# Editing a nanobody against Immunity protein 22

A phenylalanine sits on a helix of Immunity protein 22 from Chryseobacterium, a large aromatic ring in a binding site otherwise rich in polar and acidic side chains. The binder is a 122-residue nanobody, and each mutant is compared with the incumbent, the best design so far. All structures and binding effects here are model predictions, not experimental findings.

Target sequence: MKAQSNETVIIHFNIIESIKANVSPEIISYWNDFERNTLLDNIFNTFYKYIPVVGDKLDLSFFYNGYRDIVKDFKTHSFLVTTRTLLLDNDSPELEDENYTNSINATWIIDLKPIYEKH

Starting nanobody: QVQLQESGGGLVQAGGSLRLSCAVSGSFSGILKLGWYRQAPGKQREFVASIIGFGSTNYRDSVKGRFTISRDNAKNTVYLQMNSLKPEDTAVYYCNAKVLYTGNGPRIEDYWGQGTQVTVSS

Here is the predicted structure of the unmutated complex.
Amino acid sequence: MKAQSNETVIIHFNIIESIKANVSPEIISYWNDFERNTLLDNIFNTFYKYIPVVGDKLDLSFFYNGYRDIVKDFKTHSFLVTTRTLLLDNDSPELEDENYTNSINATWIIDLKPIYEKH
Amino acid sequence: QVQLQESGGGLVQAGGSLRLSCAVSGSFSGILKLGWYRQAPGKQREFVASIIGFGSTNYRDSVKGRFTISRDNAKNTVYLQMNSLKPEDTAVYYCNAKVLYTGNGPRIEDYWGQGTQVTVSS
Repeated sequence: MKAQSNETVIIHFNIIESIKANVSPEIISYWNDFERNTLLDNIFNTFYKYIPVVGDKLDLSFFYNGYRDIVKDFKTHSFLVTTRTLLLDNDSPELEDENYTNSINATWIIDLKPIYEKH
Repeated sequence: QVQLQESGGGLVQAGGSLRLSCAVSGSFSGILKLGWYRQAPGKQREFVASIIGFGSTNYRDSVKGRFTISRDNAKNTVYLQMNSLKPEDTAVYYCNAKVLYTGNGPRIEDYWGQGTQVTVSS
């Protein structure tokens, strides 16, 4: 079932803290921020049309820019999907125009935990 | 908590331009959608423009081609560039954000700014 908008689902990635990662809250906040999440959402939701499921191991080696690199910051390229939560978004019908293009119908929260090789 | 702060309203002649800004501050996990709404005296609040996280935009038909919504993700700020303003654009303009909270009891909450007056004289 599809809504009238081109934008019916958002995927929000949430990297959770891990003692093993030894990564500061500032680094986690950077990679969880809106700009990074917008890029990941586009990759999974728009380009691949795939919503990760619990147990998926995501290789984020591609996720870098000229400033920071997630593999370097977390010392791993592999992230486990530990939890996914579906939130249904309730845009108010009275406040939306007769066009529903751009309504959010659902948000998936995809929790990620960095995975480290055997030690 | 989240706060929305609008700025950039004012009095302008018909055919003129204004740029509204809305800065989002506070504690949140994510911002899913940012939008502009307006309310003229004696009328119901109406949708003007919105932008979803990865840049998909939508506009009220009567402002298409004249208004442009944009955002600066690094600053958590949304803008509304209003060109070719008409007297019927006169209203209080409100910023709206759909904010995501993760963690225990995840939820989506709507936040509204205080509004900024736009007055277009003929």

Numbering runs sequentially along each chain and follows no antibody scheme. At the start, the nanobody's framework rests on that phenylalanine, the target's F34, while CDR1 and CDR3 lie across neighbouring strands.

## I31V, I52L, G53L and S56V

Following I31V, I52L, G53L and S56V, the complex is predicted to be less stable. In the incumbent, the binder's I31 grazes the target's F34, and its I52 lies against the target's I10 and N102. The backbones of binder G53 and S56 hydrogen-bond to target T38 and N102, respectively. The mutant has no reliable pose, so crowding by a leucine in place of glycine is only a guess.

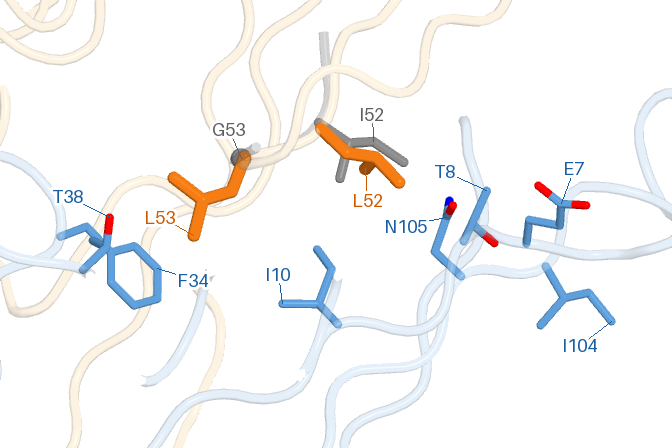
I52L and G53L near the target's I10, F34 and T38, with old side chains in gray, new ones in orange and target residues in blue. Throughout, dashed lines are the polar contacts of just the one model drawn; a bond that most other predictions lack is treated as absent in the text.

## S50G, I51F, F54L and N58Y

Consider S50G, I51F, F54L and N58Y, all in CDR2. Predicted affinity is lowered. The edits remove the hydroxyl of binder S50 and the amide of N58, which hydrogen-bond to the target's N102 and T101, respectively. They also enlarge the binder's barely engaged position 51 and take away the ring resting on target T38 and D41. Without a dependable new pose, these changes cannot be weighed separately.

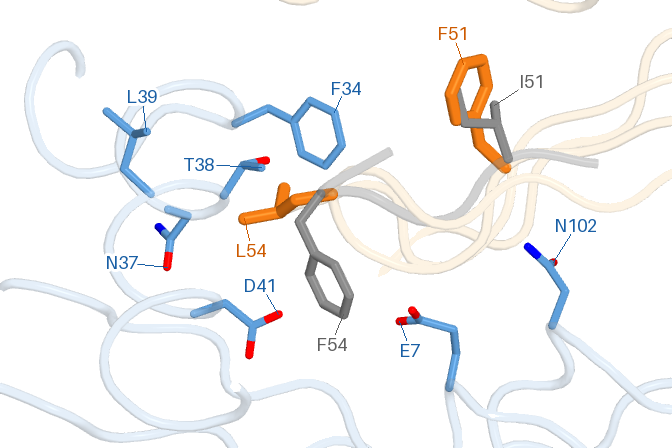
F54L and I51F laid onto the earlier design's pose, near the target's F34, T38, D41 and N102.

## S56R, T102L, P106Y and D110H

The mutant with S56R, T102L, P106Y and D110H is predicted to perform better than the incumbent. In CDR2, binder R56 trades serine's backbone bond to target N102 for a salt bridge with target D41, a hydrogen bond to the V9 backbone and packing on E7.

In CDR3, binder Y106 keeps proline's contacts with the target's L87 and I109, extends to T85, and hydrogen-bonds to N14 and D111. Tyrosine plausibly suits this patch because its ring covers nonpolar surface while its hydroxyl reaches polar neighbours. Binder position 102 moves from target I109 to N14. Binder H110 replaces an unengaged aspartate, hydrogen-bonding to target D89 and packing on D91.

The pose shifts, and binder K33 loses its hold on target N102 and I104. No single edit can take the credit, and all four are carried forward.

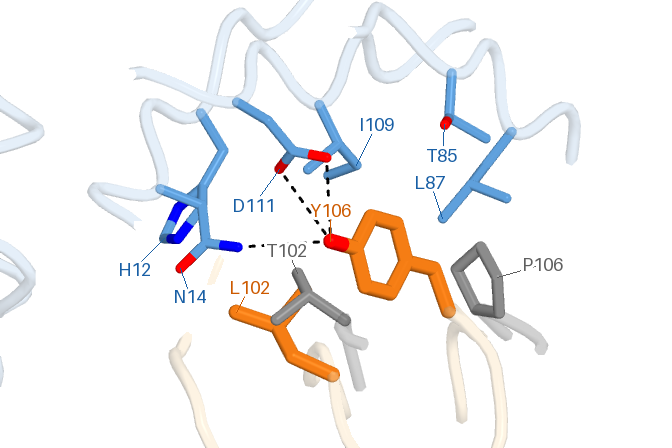
P106Y and T102L with the target's N14, T85, L87, I109 and D111.

## K33G, I52L, K98Y and Y106F

The next mutant carries K33G, I52L, K98Y and Y106F. The predicted outcome is a large loss of affinity. In the incumbent, binder K33 only skims the target, I52 rests on target I10, and binder K98 forms a salt bridge with target D89. The mutant gives up that charge along with the hydroxyl of binder Y106. Either loss could matter, but no trustworthy pose emerges to show which.

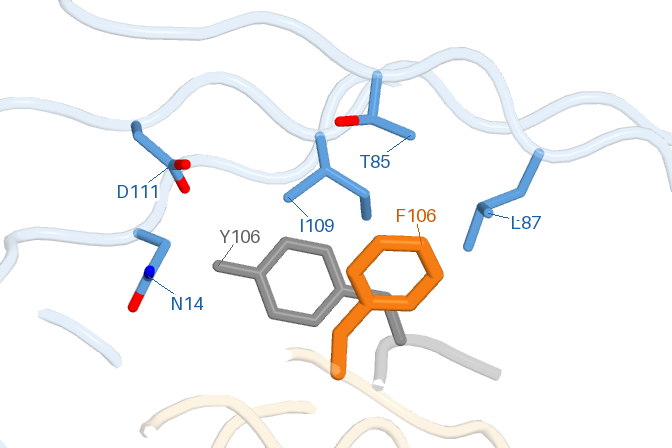
Y106F beside the target's N14, L87, I109 and D111.

## K33R and Y106R

With K33R and Y106R, the modelled complex is less stable. The binder's position 33 remains marginal. Its R106 still packs on the target's L87 and I109, and adds a salt bridge to D111 and a hydrogen bond to T85, but loses the bond to N14. Elsewhere, binder E46 comes near the like-charged target D97. The new salt bridge may not repay that repulsion and the loss of the ring.

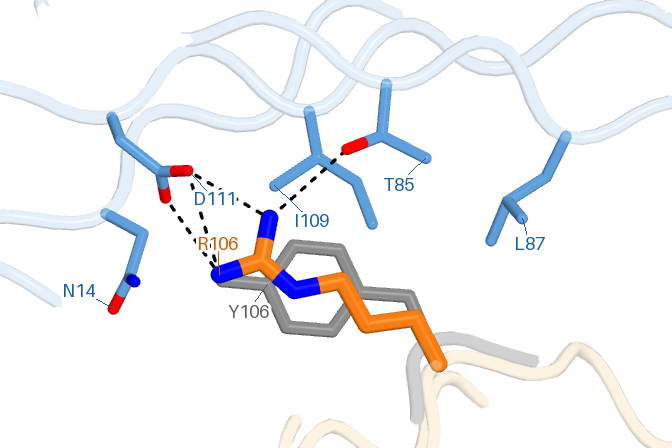
Y106R among the target's N14, T85, L87, I109 and D111.

## L32I, G53T, L102V and R107Q

Take L32I, G53T, L102V and R107Q. Computed affinity falls sharply. In CDR1, the binder's L32 spans the target's I10, H12 and T107, whereas isoleucine keeps only I10. Binder V102 scarcely reaches target N14, and binder Q107 loses arginine's faint contact with target L87. Binder T53 gains contacts with target F34, T38 and D41, but these seem not to offset the thinner packing on the strands.

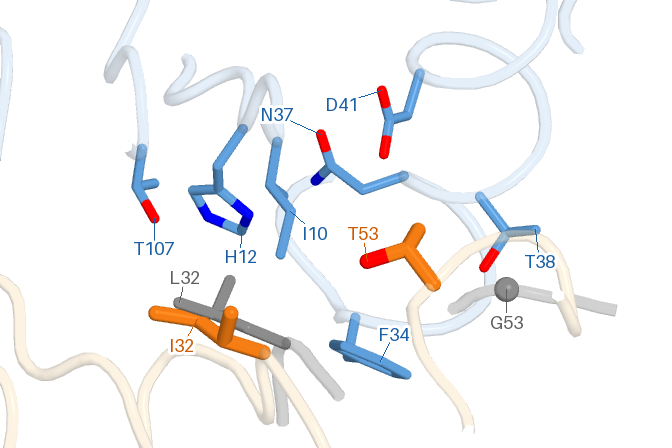
L32I and G53T near the target's I10, H12, F34, T38, D41 and T107.

## L32R, N58M, L102G and Y106V

Against the target, the form with L32R, N58M, L102G and Y106V is expected to do far worse than the incumbent. The binder's N58 hardly touches the target, but the other edits put a charge where leucine meets target I10, remove the side chain on target N14, and discard the tyrosine that bonds to target N14 and D111. No convincing pose is found, so the cost of each is unknown.

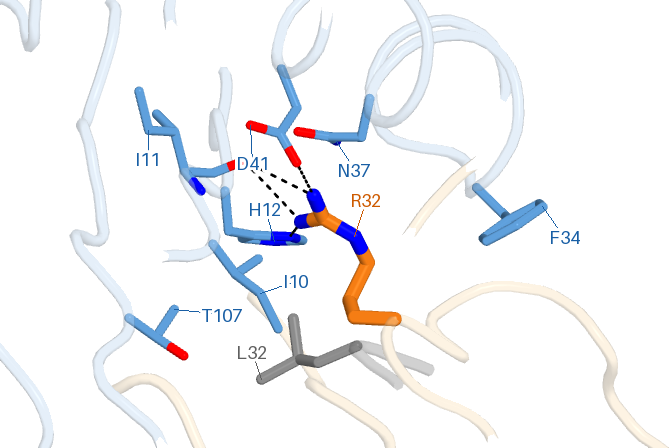
L32R near the target's I10, H12 and T107.

## F54Y and I108T

For F54Y and I108T, the prediction is a gain of affinity. Binder Y54 keeps phenylalanine's contact with target T38 and adds L39. Binder T108 only brushes target L87 and L88, where isoleucine packs on L87 and D89. In the framework, binder F47 gains contact with target E94. Both edits add a hydroxyl, which may suit this polar site, although neither shows a new hydrogen bond. Both pass into the new incumbent.

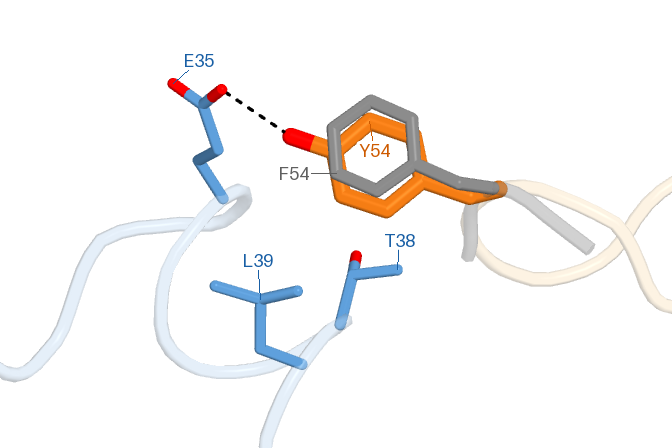
F54Y with the target's E35, T38 and L39.

## Y54F and R56N

Following Y54F and R56N, the predicted complex is much less stable. Binder F54 packs on target T38 and L39 just as tyrosine does. Binder N56, short and neutral, loses arginine's links to target D41 and the V9 backbone, and merely grazes T8. The pose shifts, and the binder's K33, Y37 and F47 all let go of target E94. The contacts point toward the lost arginine, though the edits are not separated.

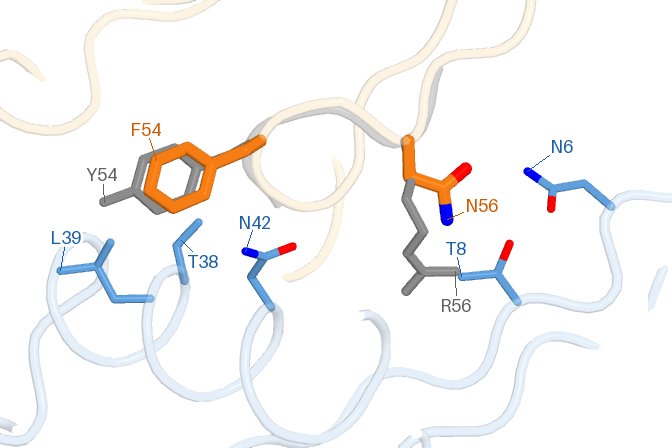
Y54F and R56N near the target's T8, T38 and L39, with the old binder laid onto the new pose.

## G53A and R107Y

Consider G53A and R107Y. Modelled affinity is lowered. The binder's position 53 swaps a light touch on target T38 for one on F34, and its position 107 still only skims target L87. Binder Y54 leaves target L39 for I10 and F34 and gains a hydrogen bond to H12. These contacts do not explain the decline.

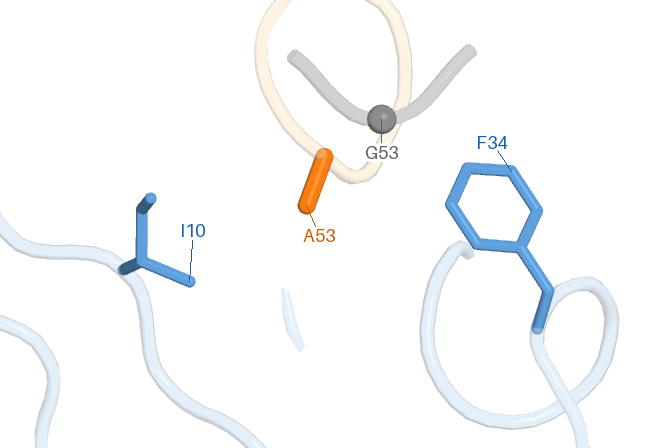
G53A near the target's I10 and F34, with the old binder laid onto the new pose.

## G30A and G55T

The G30A and G55T form is predicted to outperform the incumbent. Neither binder glycine has a steady target contact. Afterwards, binder A30 just reaches target H12, while binder T55 stays clear. Binder Y54 moves from target T38 and L39 onto F34, and binder T108 settles on target L87. Direct contacts explain little, but replacing glycines may steady the loops. Both edits are kept.

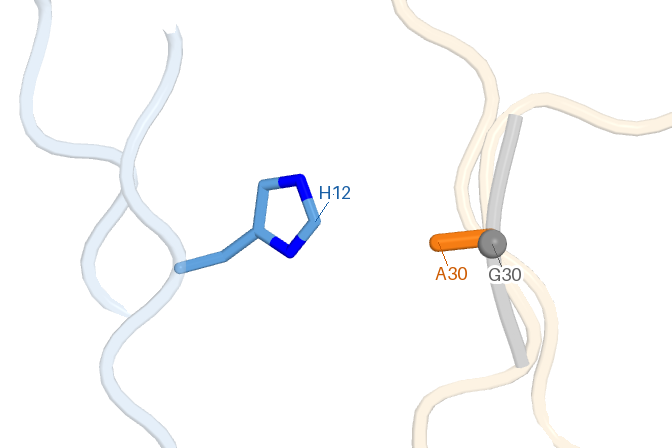
G30A beside the target's H12.

## K98L, L100H, Y106N and R107V

The next mutant carries K98L, L100H, Y106N and R107V, all in CDR3. The predicted outcome is a steep loss of affinity. In the incumbent, binder K98 pairs with target D89 and bonds to the N105 backbone, while binder L100 covers target H12 and I109. The edits remove that charge, make the leucine site polar, shrink binder Y106 and alter the peripheral R107. No pose can be assigned with confidence, leaving the blame shared.

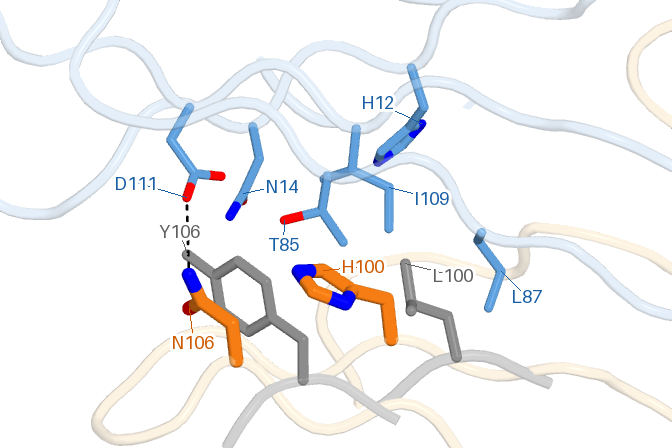
Y106N and L100H near the target's H12, N14, L87, I109 and D111.

## L32T and K33N

With L32T and K33N, the computed complex is far less stable. Binder T32 hardly reaches target I10 and loses leucine's contact with T107. In this incumbent, binder K33 forms a salt bridge with target E94 and hydrogen bonds to N105 and the S103 backbone. Asparagine keeps none of these, probably for want of length and charge. The binder's framework also loses contacts with target E94 and Y100.

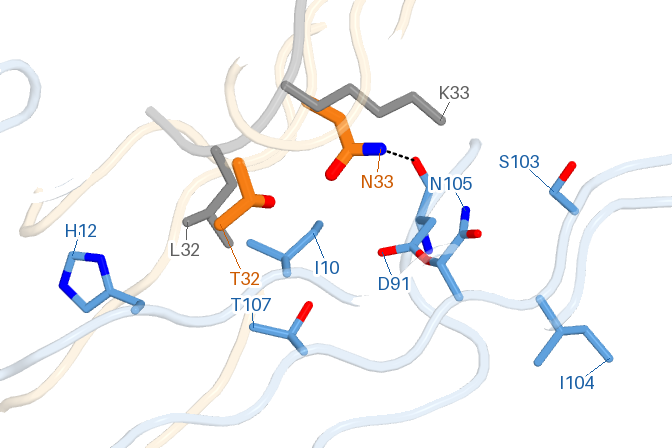
K33N and L32T near the target's I10, S103, N105 and T107.

## L32P and Y59L

Take L32P and Y59L. Predicted affinity drops. Binder P32 retains target I10 but loses T107, which binder L100 picks up. The binder's position 59 stays marginal, moving from target Y100 to N102. Binder K33 and Y37 both release target E94, perhaps because proline constrains the backbone next to the lysine.

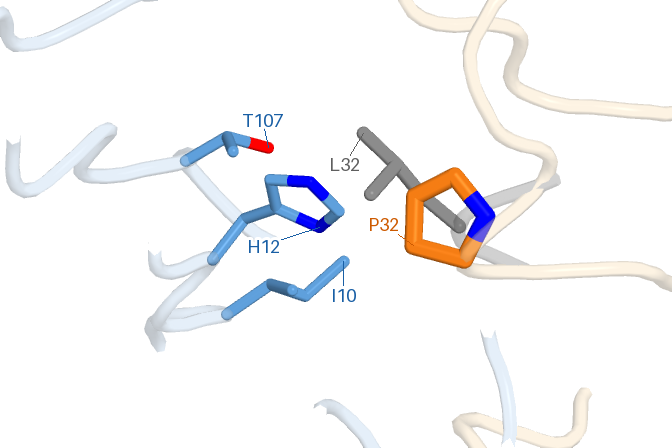
L32P with the target's I10, H12 and T107.

## Y54F and H110S

The form with Y54F and H110S is expected to perform far worse than the incumbent. Binder F54 still packs on target F34 and E35 but cannot make the hydrogen bond that tyrosine now forms with E35. Binder H110 bonds to target D89 and lies along D91, S92 and P93, whereas serine only brushes D91. Framework contacts with target E94 and Y100 also thin out. Either edit could contribute.

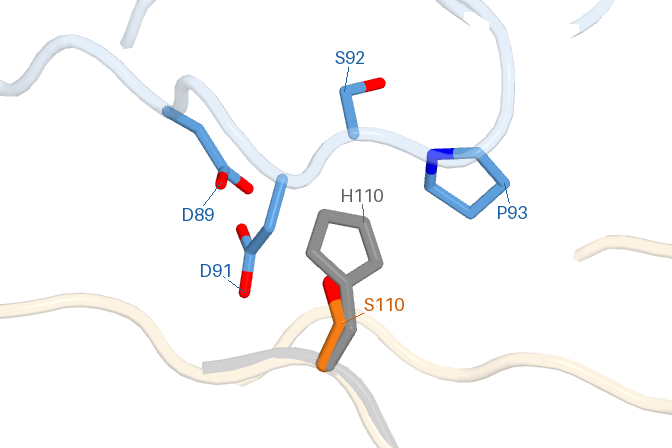
H110S beside the target's D89, D91, S92 and P93.

## L32I, K33L, N96F and R107L

For L32I, K33L, N96F and R107L, the prediction is a large loss of affinity. Binder I32 again keeps only target I10. Binder L33 has no steady contact, forfeiting lysine's bonds to target E94, S103 and N105. Binder F96 packs on target P93, which asparagine only grazes, and binder position 107 stays peripheral. The added nonpolar contact appears a poor trade for the lost polar bonds.

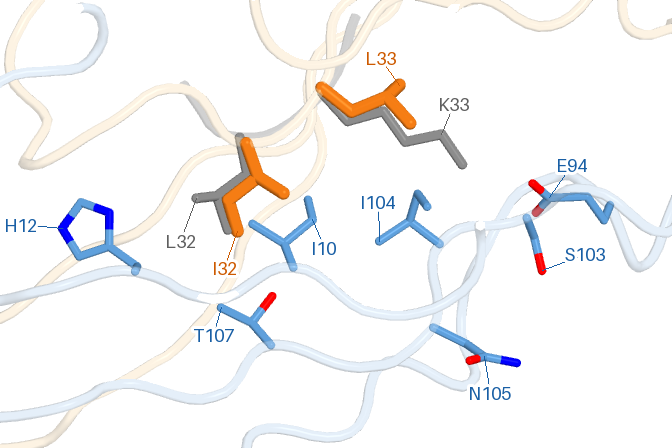
K33L and L32I near the target's I10, E94, S103, N105 and T107.

## The best design

The best design carries G30A, F54Y, G55T, S56R, T102L, P106Y, I108T and D110H. Its predicted binding is far better than that of the start, and its interface is modelled with confidence.

Final sequence: QVQLQESGGGLVQAGGSLRLSCAVSGSFSAILKLGWYRQAPGKQREFVASIIGYTRTNYRDSVKGRFTISRDNAKNTVYLQMNSLKPEDTAVYYCNAKVLYLGNGYRTEHYWGQGTQVTVSS

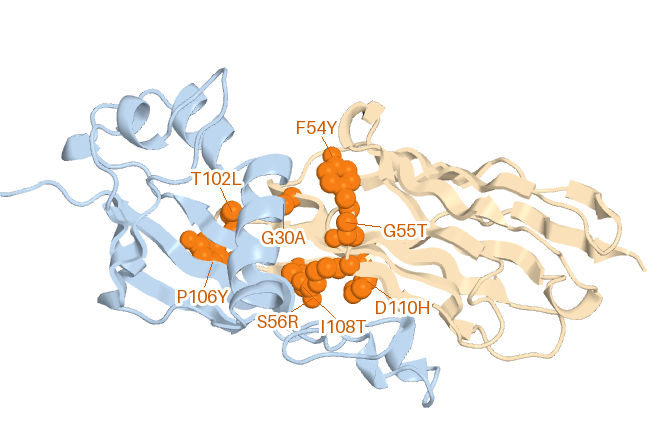
The whole final complex, with the target pale blue, the binder pale orange and side chains that differ from the start as orange spheres.

## What this target wants

No edit is tested alone, so these preferences are inferred from combinations. On the target's strands, the predictions favor binder leucines at 32, over target I10 and T107, at 100, over H12 and I109, and at 102, against N14. At binder position 106 they favor tyrosine, which covers target L87 and I109 while bonding to N14 and D111.

Around the acidic residues, they favor long cations and hydrogen-bonding rings: binder K33 for target E94, R56 for D41, K98 and H110 for D89, and Y54 for E35, with its ring on F34. The framework contributes too, with binder Y37 and F47 on target E94, R60 paired with D97, and R71 and N73 on F34.

The predictions disfavor mutants that replace binder L32 or Y106, strip the charge from K33, R56 or K98, or add a side chain at G53. They favor keeping the packing and the polar bonds together, since a new contact in one place often fails to offset losses elsewhere.